Target, the bacterial sporulation initiation phosphotransferase F: MEAKQSFSTSDVARYCHVTADTIRKWAEAGRLRVFKTPGGHRRIRREELLHFLKENDIPIHEDLENPGIKVLVVDDEKAIISVIRRYLESIKTPFQIEVATDGFDAGRLTASFRPSVVFLDLRLPGIDGFEVCRRIKHHPLTESTQVIAMTGYYQGETAERVLEYGASLLIAKPFTTDDLKNALEKAGIKVD

Starting design, a 64-residue minibinder: MKYEFATMVILSKNATEEQIQKIRRVLLKRFGLKANGDNGEYRLTEKKQPNGSTELLVERKIKQ

At the site, the binder's first strand pairs with the backbone of target Leu170 and Ala172. On one side, the binder's first helix lies against target Tyr154, Gly156, Glu160 and Leu163. On the other, its third strand meets target Asp179, Asn182 and Lys186. Throughout, residues numbered above 150 are the target's, and the rest are the binder's.

All structures and outcomes here are computed predictions, with no experiment behind them. Each round alters the reference, the best design so far.

## Round 1: Phe5 and Ile23

What happens with valine in place of Phe5 and histidine in place of Ile23?

Result: Predicted binding is much weaker. Phe5 normally rests on Ser168, Leu169 and Lys186, while Ile23 grazes the stretch around Gln155. The variant cannot be placed reliably on the target, and neither change can be singled out.

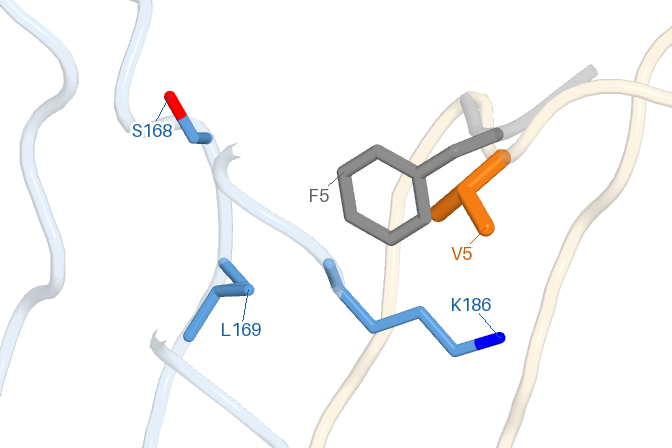
Valine (orange) in place of Phe5 (gray), overlaid on the reference pose, with target Ser168, Leu169 and Lys186 (blue). Here and below, any dashes link polar atoms that lie close in one sampled model; the text goes by what most predictions agree on, which may be fewer bonds.

## Round 2: Thr7 and Arg30

What about methionine in place of Thr7 and glutamate in place of Arg30?

Result: The modelled interface deteriorates. Hydrogen bonds from Thr7 and Arg30 to the target backbone disappear, although Met7 reaches Ala159 and Leu163. Glu30 brings a negative charge near Glu160, so repulsion may contribute.

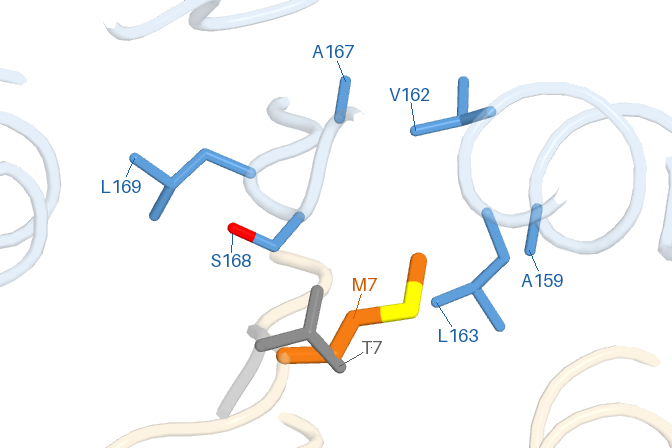
Methionine in place of Thr7, with target Ala159, Leu163 and Ser168.

## Round 3: Phe5 and Ile10

How does the design fare with glutamine in place of Phe5 and phenylalanine in place of Ile10?

Result: Predicted affinity decreases sharply, and no dependable binding arrangement emerges. Ile10 ordinarily fits against Ile171 and Asp179. A ring might crowd that spot, or polar glutamine might replace Phe5's packing poorly.

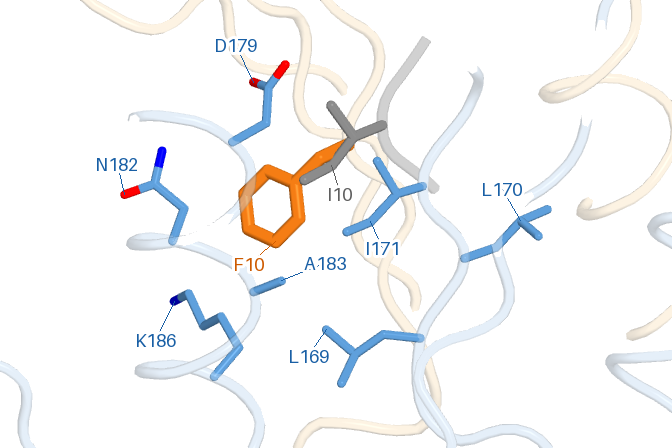
Phenylalanine in place of Ile10, with target Leu170, Ile171 and Asp179.

## Round 4: Thr7

What does alanine in place of Thr7 do?

Result: Predicted binding is stronger, and this design becomes the reference. Ala7 sits against Ser168 without threonine's hydrogen bond, while Met8 gains a backbone bond to that serine and Ile10 touches Asn182. The smaller side chain may let the strands pair further.

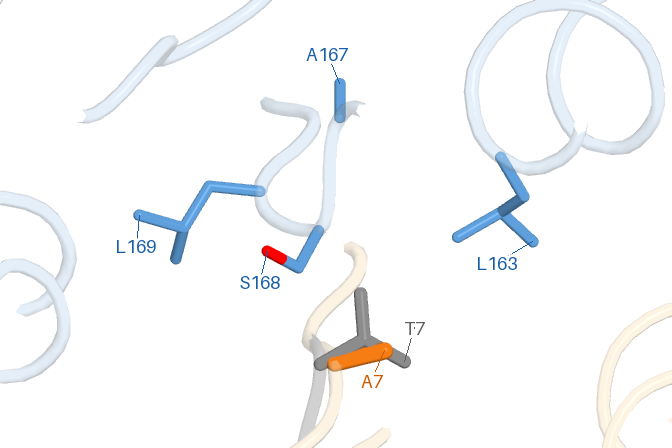
Alanine in place of Thr7, with target Leu163, Ser168 and Leu169.

## Round 5: Ala15

And phenylalanine in place of Ala15, in the loop after the first strand?

Result: This variant is expected to be a much weaker binder. Phe15 still touches Tyr154 and adds Ala172, but Gln19 loses contact with Tyr154. The ring perhaps disturbs the fit around that tyrosine.

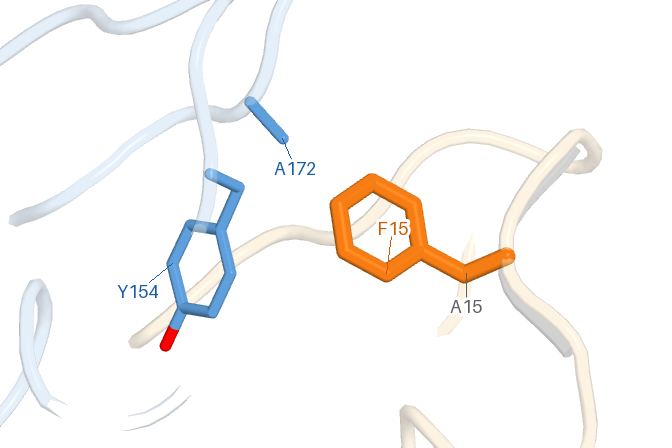
Phenylalanine in place of Ala15, with target Tyr154 and Ala172.

## Round 6: Leu27

What follows from asparagine in place of Leu27, in the first helix?

Result: The modelled interface deteriorates severely, leaving the binder's placement uncertain. Leu27 only brushes Leu163, so direct contact explains little. A polar residue here may unsettle the binder's own hydrophobic packing.

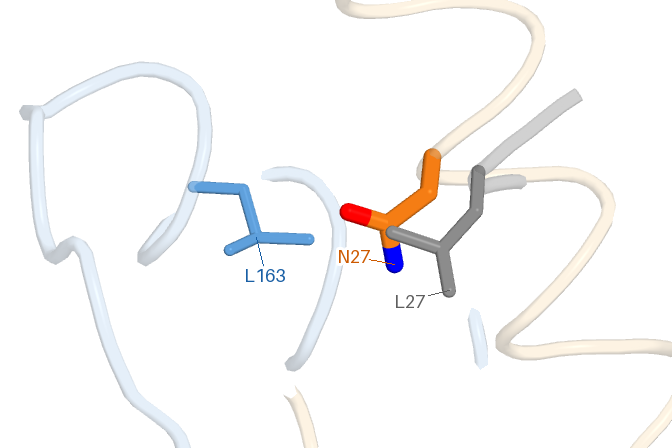
Asparagine in place of Leu27, with target Leu163.

## Round 7: Met8

How does the first strand respond to alanine in place of Met8?

Result: Predicted binding is about the same, so the reference stays. Packing against Leu169, Asn182 and Lys186 goes, but the backbone bonds persist. New contacts, including a salt bridge from Glu55 to Lys186, may compensate.

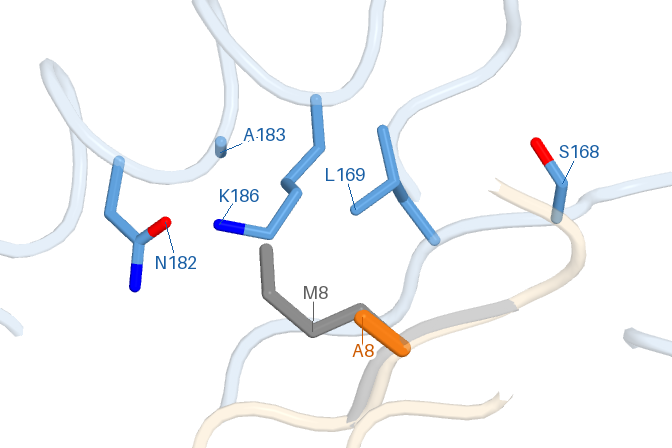
Alanine in place of Met8, with target Leu169, Asn182 and Lys186.

## Round 8: Ser12

What would you expect from proline in place of Ser12?

Result: Predicted affinity increases, and the change is kept. Serine's hydrogen bond to Tyr154 goes, but Asn14 forms one instead. Proline keeps the Pro174 contact and nestles against Tyr154 and Ala172; its ring may also steady the loop.

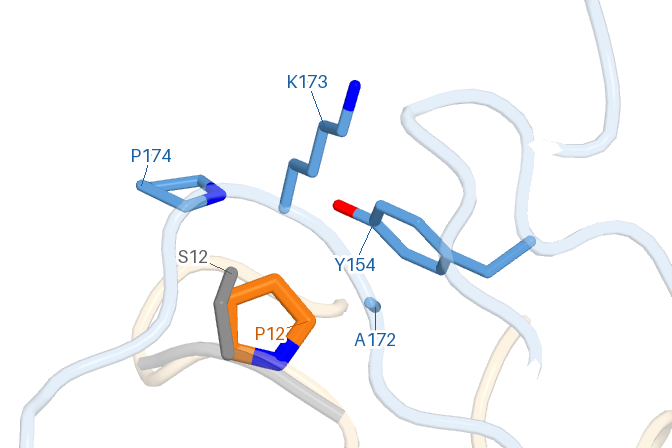
Proline in place of Ser12, with target Tyr154, Ala172 and Pro174.

## Round 9: Arg30 and Glu55

What comes of histidine in place of Arg30 and tyrosine in place of Glu55?

Result: The modelled interface improves, and both changes carry forward. His30 stays against Leu163 without arginine's hydrogen bond. Where Glu55 bonds only to Asn182, Tyr55 packs against and hydrogen-bonds to both Asp179 and Asn182. A neutral ring may suit this acidic neighbourhood, though neither change is tested alone.

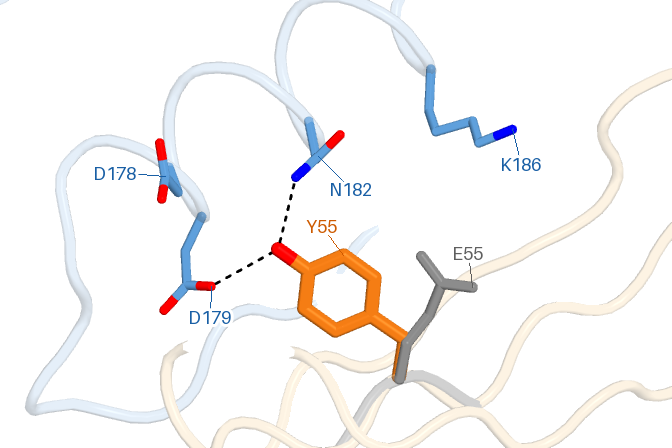
Tyrosine in place of Glu55, with target Asp178, Asp179 and Asn182.

## Round 10: Leu27

How about methionine in place of Leu27?

Result: Predicted affinity holds steady, and leucine stays. Both side chains merely skim Leu163. Set beside asparagine, this suggests that hydrophobic character matters more here than exact shape.

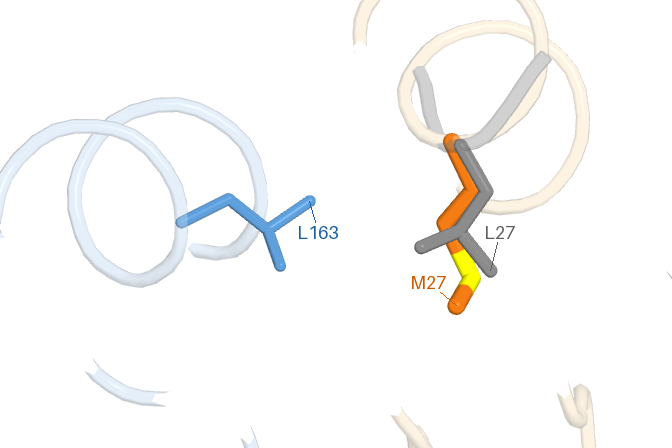
Methionine in place of Leu27, with target Leu163.

## Round 11: Phe5

What is the effect of alanine in place of Phe5?

Result: The change is predicted to weaken binding. Ala5 touches Lys186 but loses Ser168 and Leu169, and Met8 also parts from Leu169. The ring probably helps cover that hydrophobic residue.

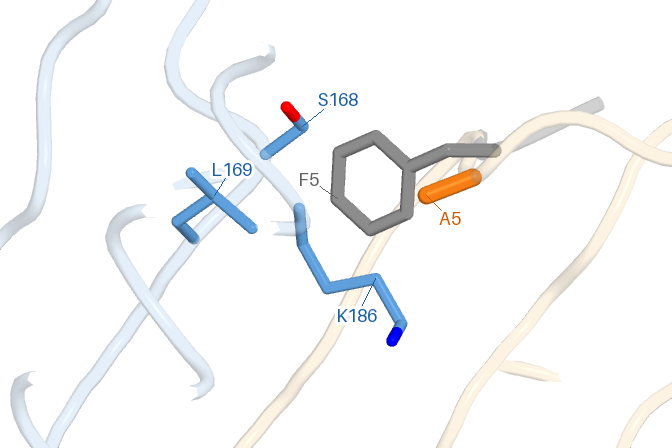
Alanine in place of Phe5, with target Ser168, Leu169 and Lys186.

## Round 12: Met8 and His30

What if alanine in place of Met8 comes with lysine in place of His30?

Result: Predicted binding is far weaker. Ala8 keeps the backbone bonds but loses Leu169 and Lys186, while Lys30 still meets Leu163. Given round 7, lysine may be responsible, or Ala8 may cost more now that Glu55 cannot supply a salt bridge.

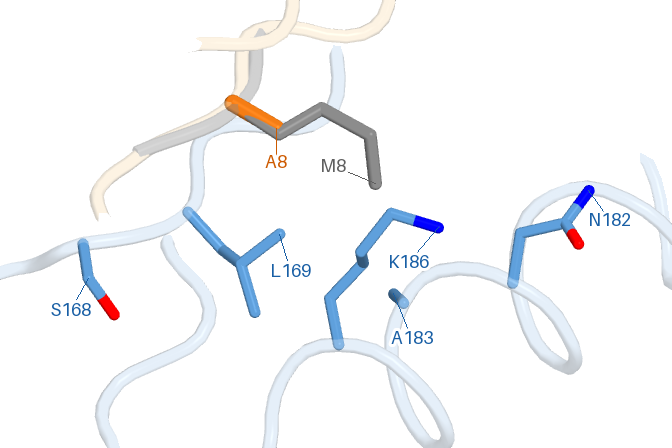
Alanine in place of Met8, with target Ser168, Leu169 and Lys186.

## Round 13: Ile10 and His30

Where do histidine in place of Ile10 and asparagine in place of His30 lead?

Result: Predicted affinity decreases. His10 adds hydrogen bonds to Ala172 and Asp179, and Asn30 retains the Leu163 contact, but Asn51 loses its bonds to Thr176 and Asp179. His10 may compete with Asn51, though either change could contribute.

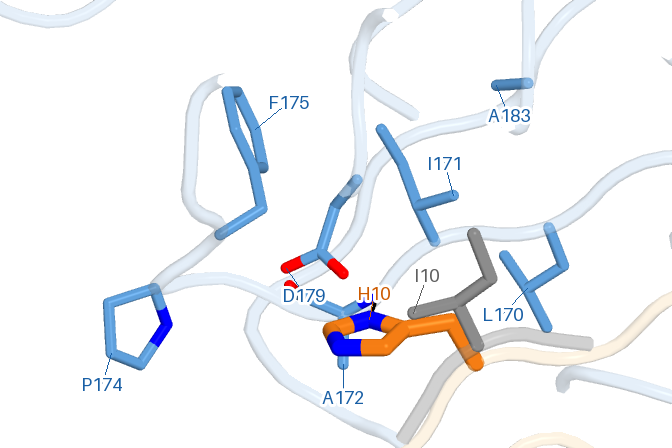
Histidine in place of Ile10, with target Ala172, Phe175 and Asp179.

## Round 14: Tyr55

What happens with phenylalanine in place of Tyr55?

Result: The modelled interface is about as good, and tyrosine stays. Phe55 loses both hydrogen bonds and the Asp179 contact but still lies against Asn182, suggesting that the ring matters more than the hydroxyl.

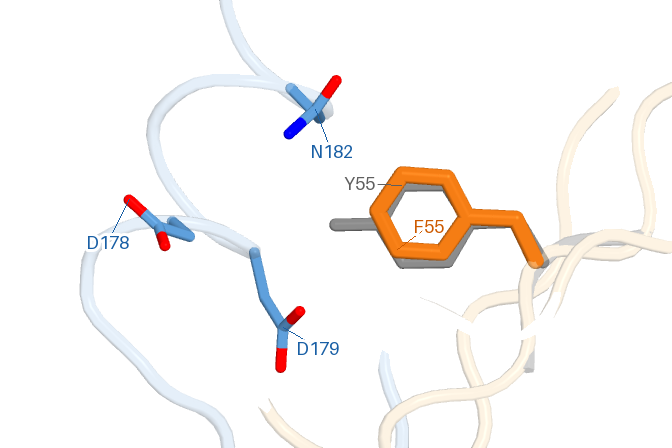
Phenylalanine in place of Tyr55, with target Asp178, Asp179 and Asn182.

## Round 15: Asn14 and Ile23

What about glutamate in place of Asn14 and valine in place of Ile23?

Result: Predicted binding hardly moves, and neither change is kept. Asn14's hydrogen bond to Tyr154 and Ile23's packing against Gln155 and Ala159 fade to glancing contacts, so both interactions seem dispensable.

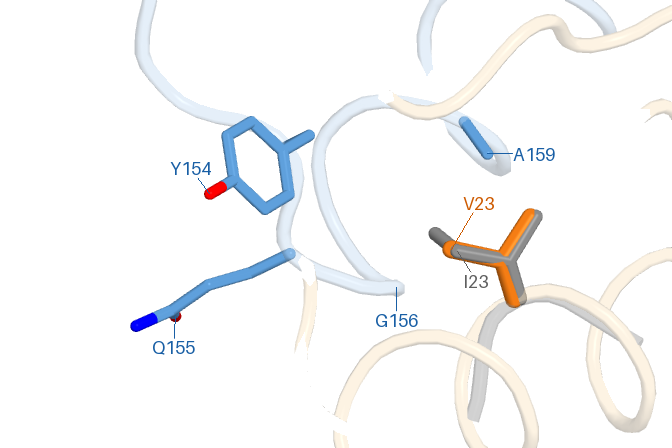
Valine in place of Ile23, with target Tyr154, Gln155 and Ala159.

## Round 16: Met8

How does tryptophan in place of Met8 fare?

Result: It is predicted to weaken binding greatly. Trp8 keeps methionine's contacts and adds Asn182 and Ala183, while Ala7 loses touch with Ser168. The contacts hardly explain so large a drop; the rigid ring may strain the fit.

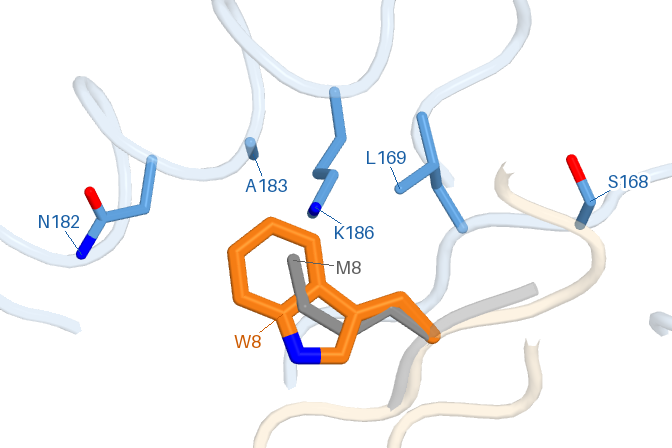
Tryptophan in place of Met8, with target Leu169, Asn182 and Ala183.

## Round 17: Ala6

And isoleucine in place of Ala6?

Result: Predicted affinity is essentially unchanged, so alanine remains. Either residue scarcely reaches Ser168, suggesting a peripheral position. Elsewhere, Phe31 gains contact with Leu163 as Leu57 loses Lys186.

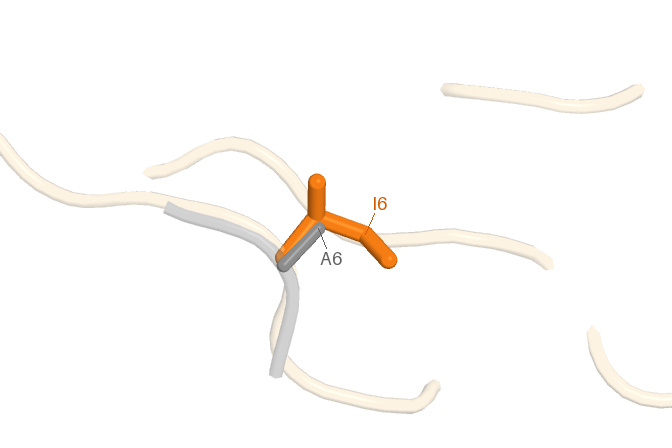
Isoleucine in place of Ala6, with no target residue near enough to show.

## Round 18: Ile23

What does leucine in place of Ile23 do?

Result: The variant is expected to bind about equally well, and the reference stands. Leu23 leans on Tyr154 instead of Gln155 and Ala159. Leu27 gains a contact while Ala15 and Leu57 lose theirs, shifts that apparently balance.

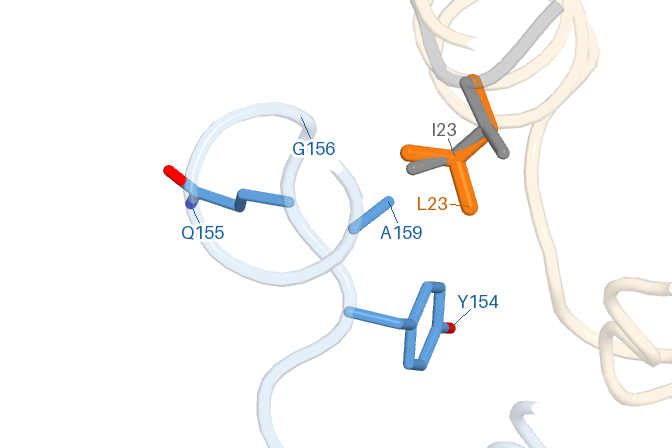
Leucine in place of Ile23, with target Tyr154, Gln155 and Ala159.

## What does this target want?

The best design overall: MKYEFAAMVILPKNATEEQIQKIRRVLLKHFGLKANGDNGEYRLTEKKQPNGSTYLLVERKIKQ

It carries alanine in place of Thr7, proline in place of Ser12, histidine in place of Arg30 and tyrosine in place of Glu55. Its interface is modelled with confidence, and predicted binding is much stronger than at the start.

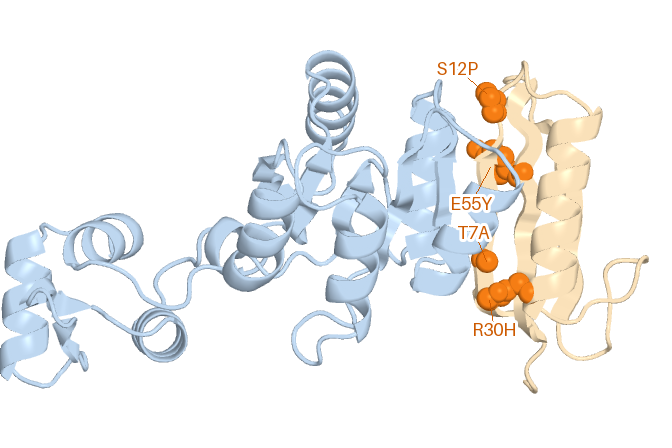
The final complex, with the target pale blue, the binder pale orange and the changed side chains as orange spheres.

The predictions favor a binder strand whose positions 8 and 10 pair with the backbone of target Ser168, Leu170 and Ala172. Along it, they favor phenylalanine at 5, small alanine at 7, flexible methionine at 8 and isoleucine at 10. Around target Tyr154, they prefer proline at 12 and a small residue at 15. An aromatic ring at 55 against Asn182 does well together with histidine at 30 against Leu163. Positions 23 and 27 accept similar hydrophobic residues, while 6 and 14 appear tolerant.

The predictions argue against bulky rings at 8 or 15, alanine at 5 and polar asparagine at 27. Less certainly, since the evidence comes from paired changes, they also disfavor rings at 10 and a negative charge at 30 beside target Glu160.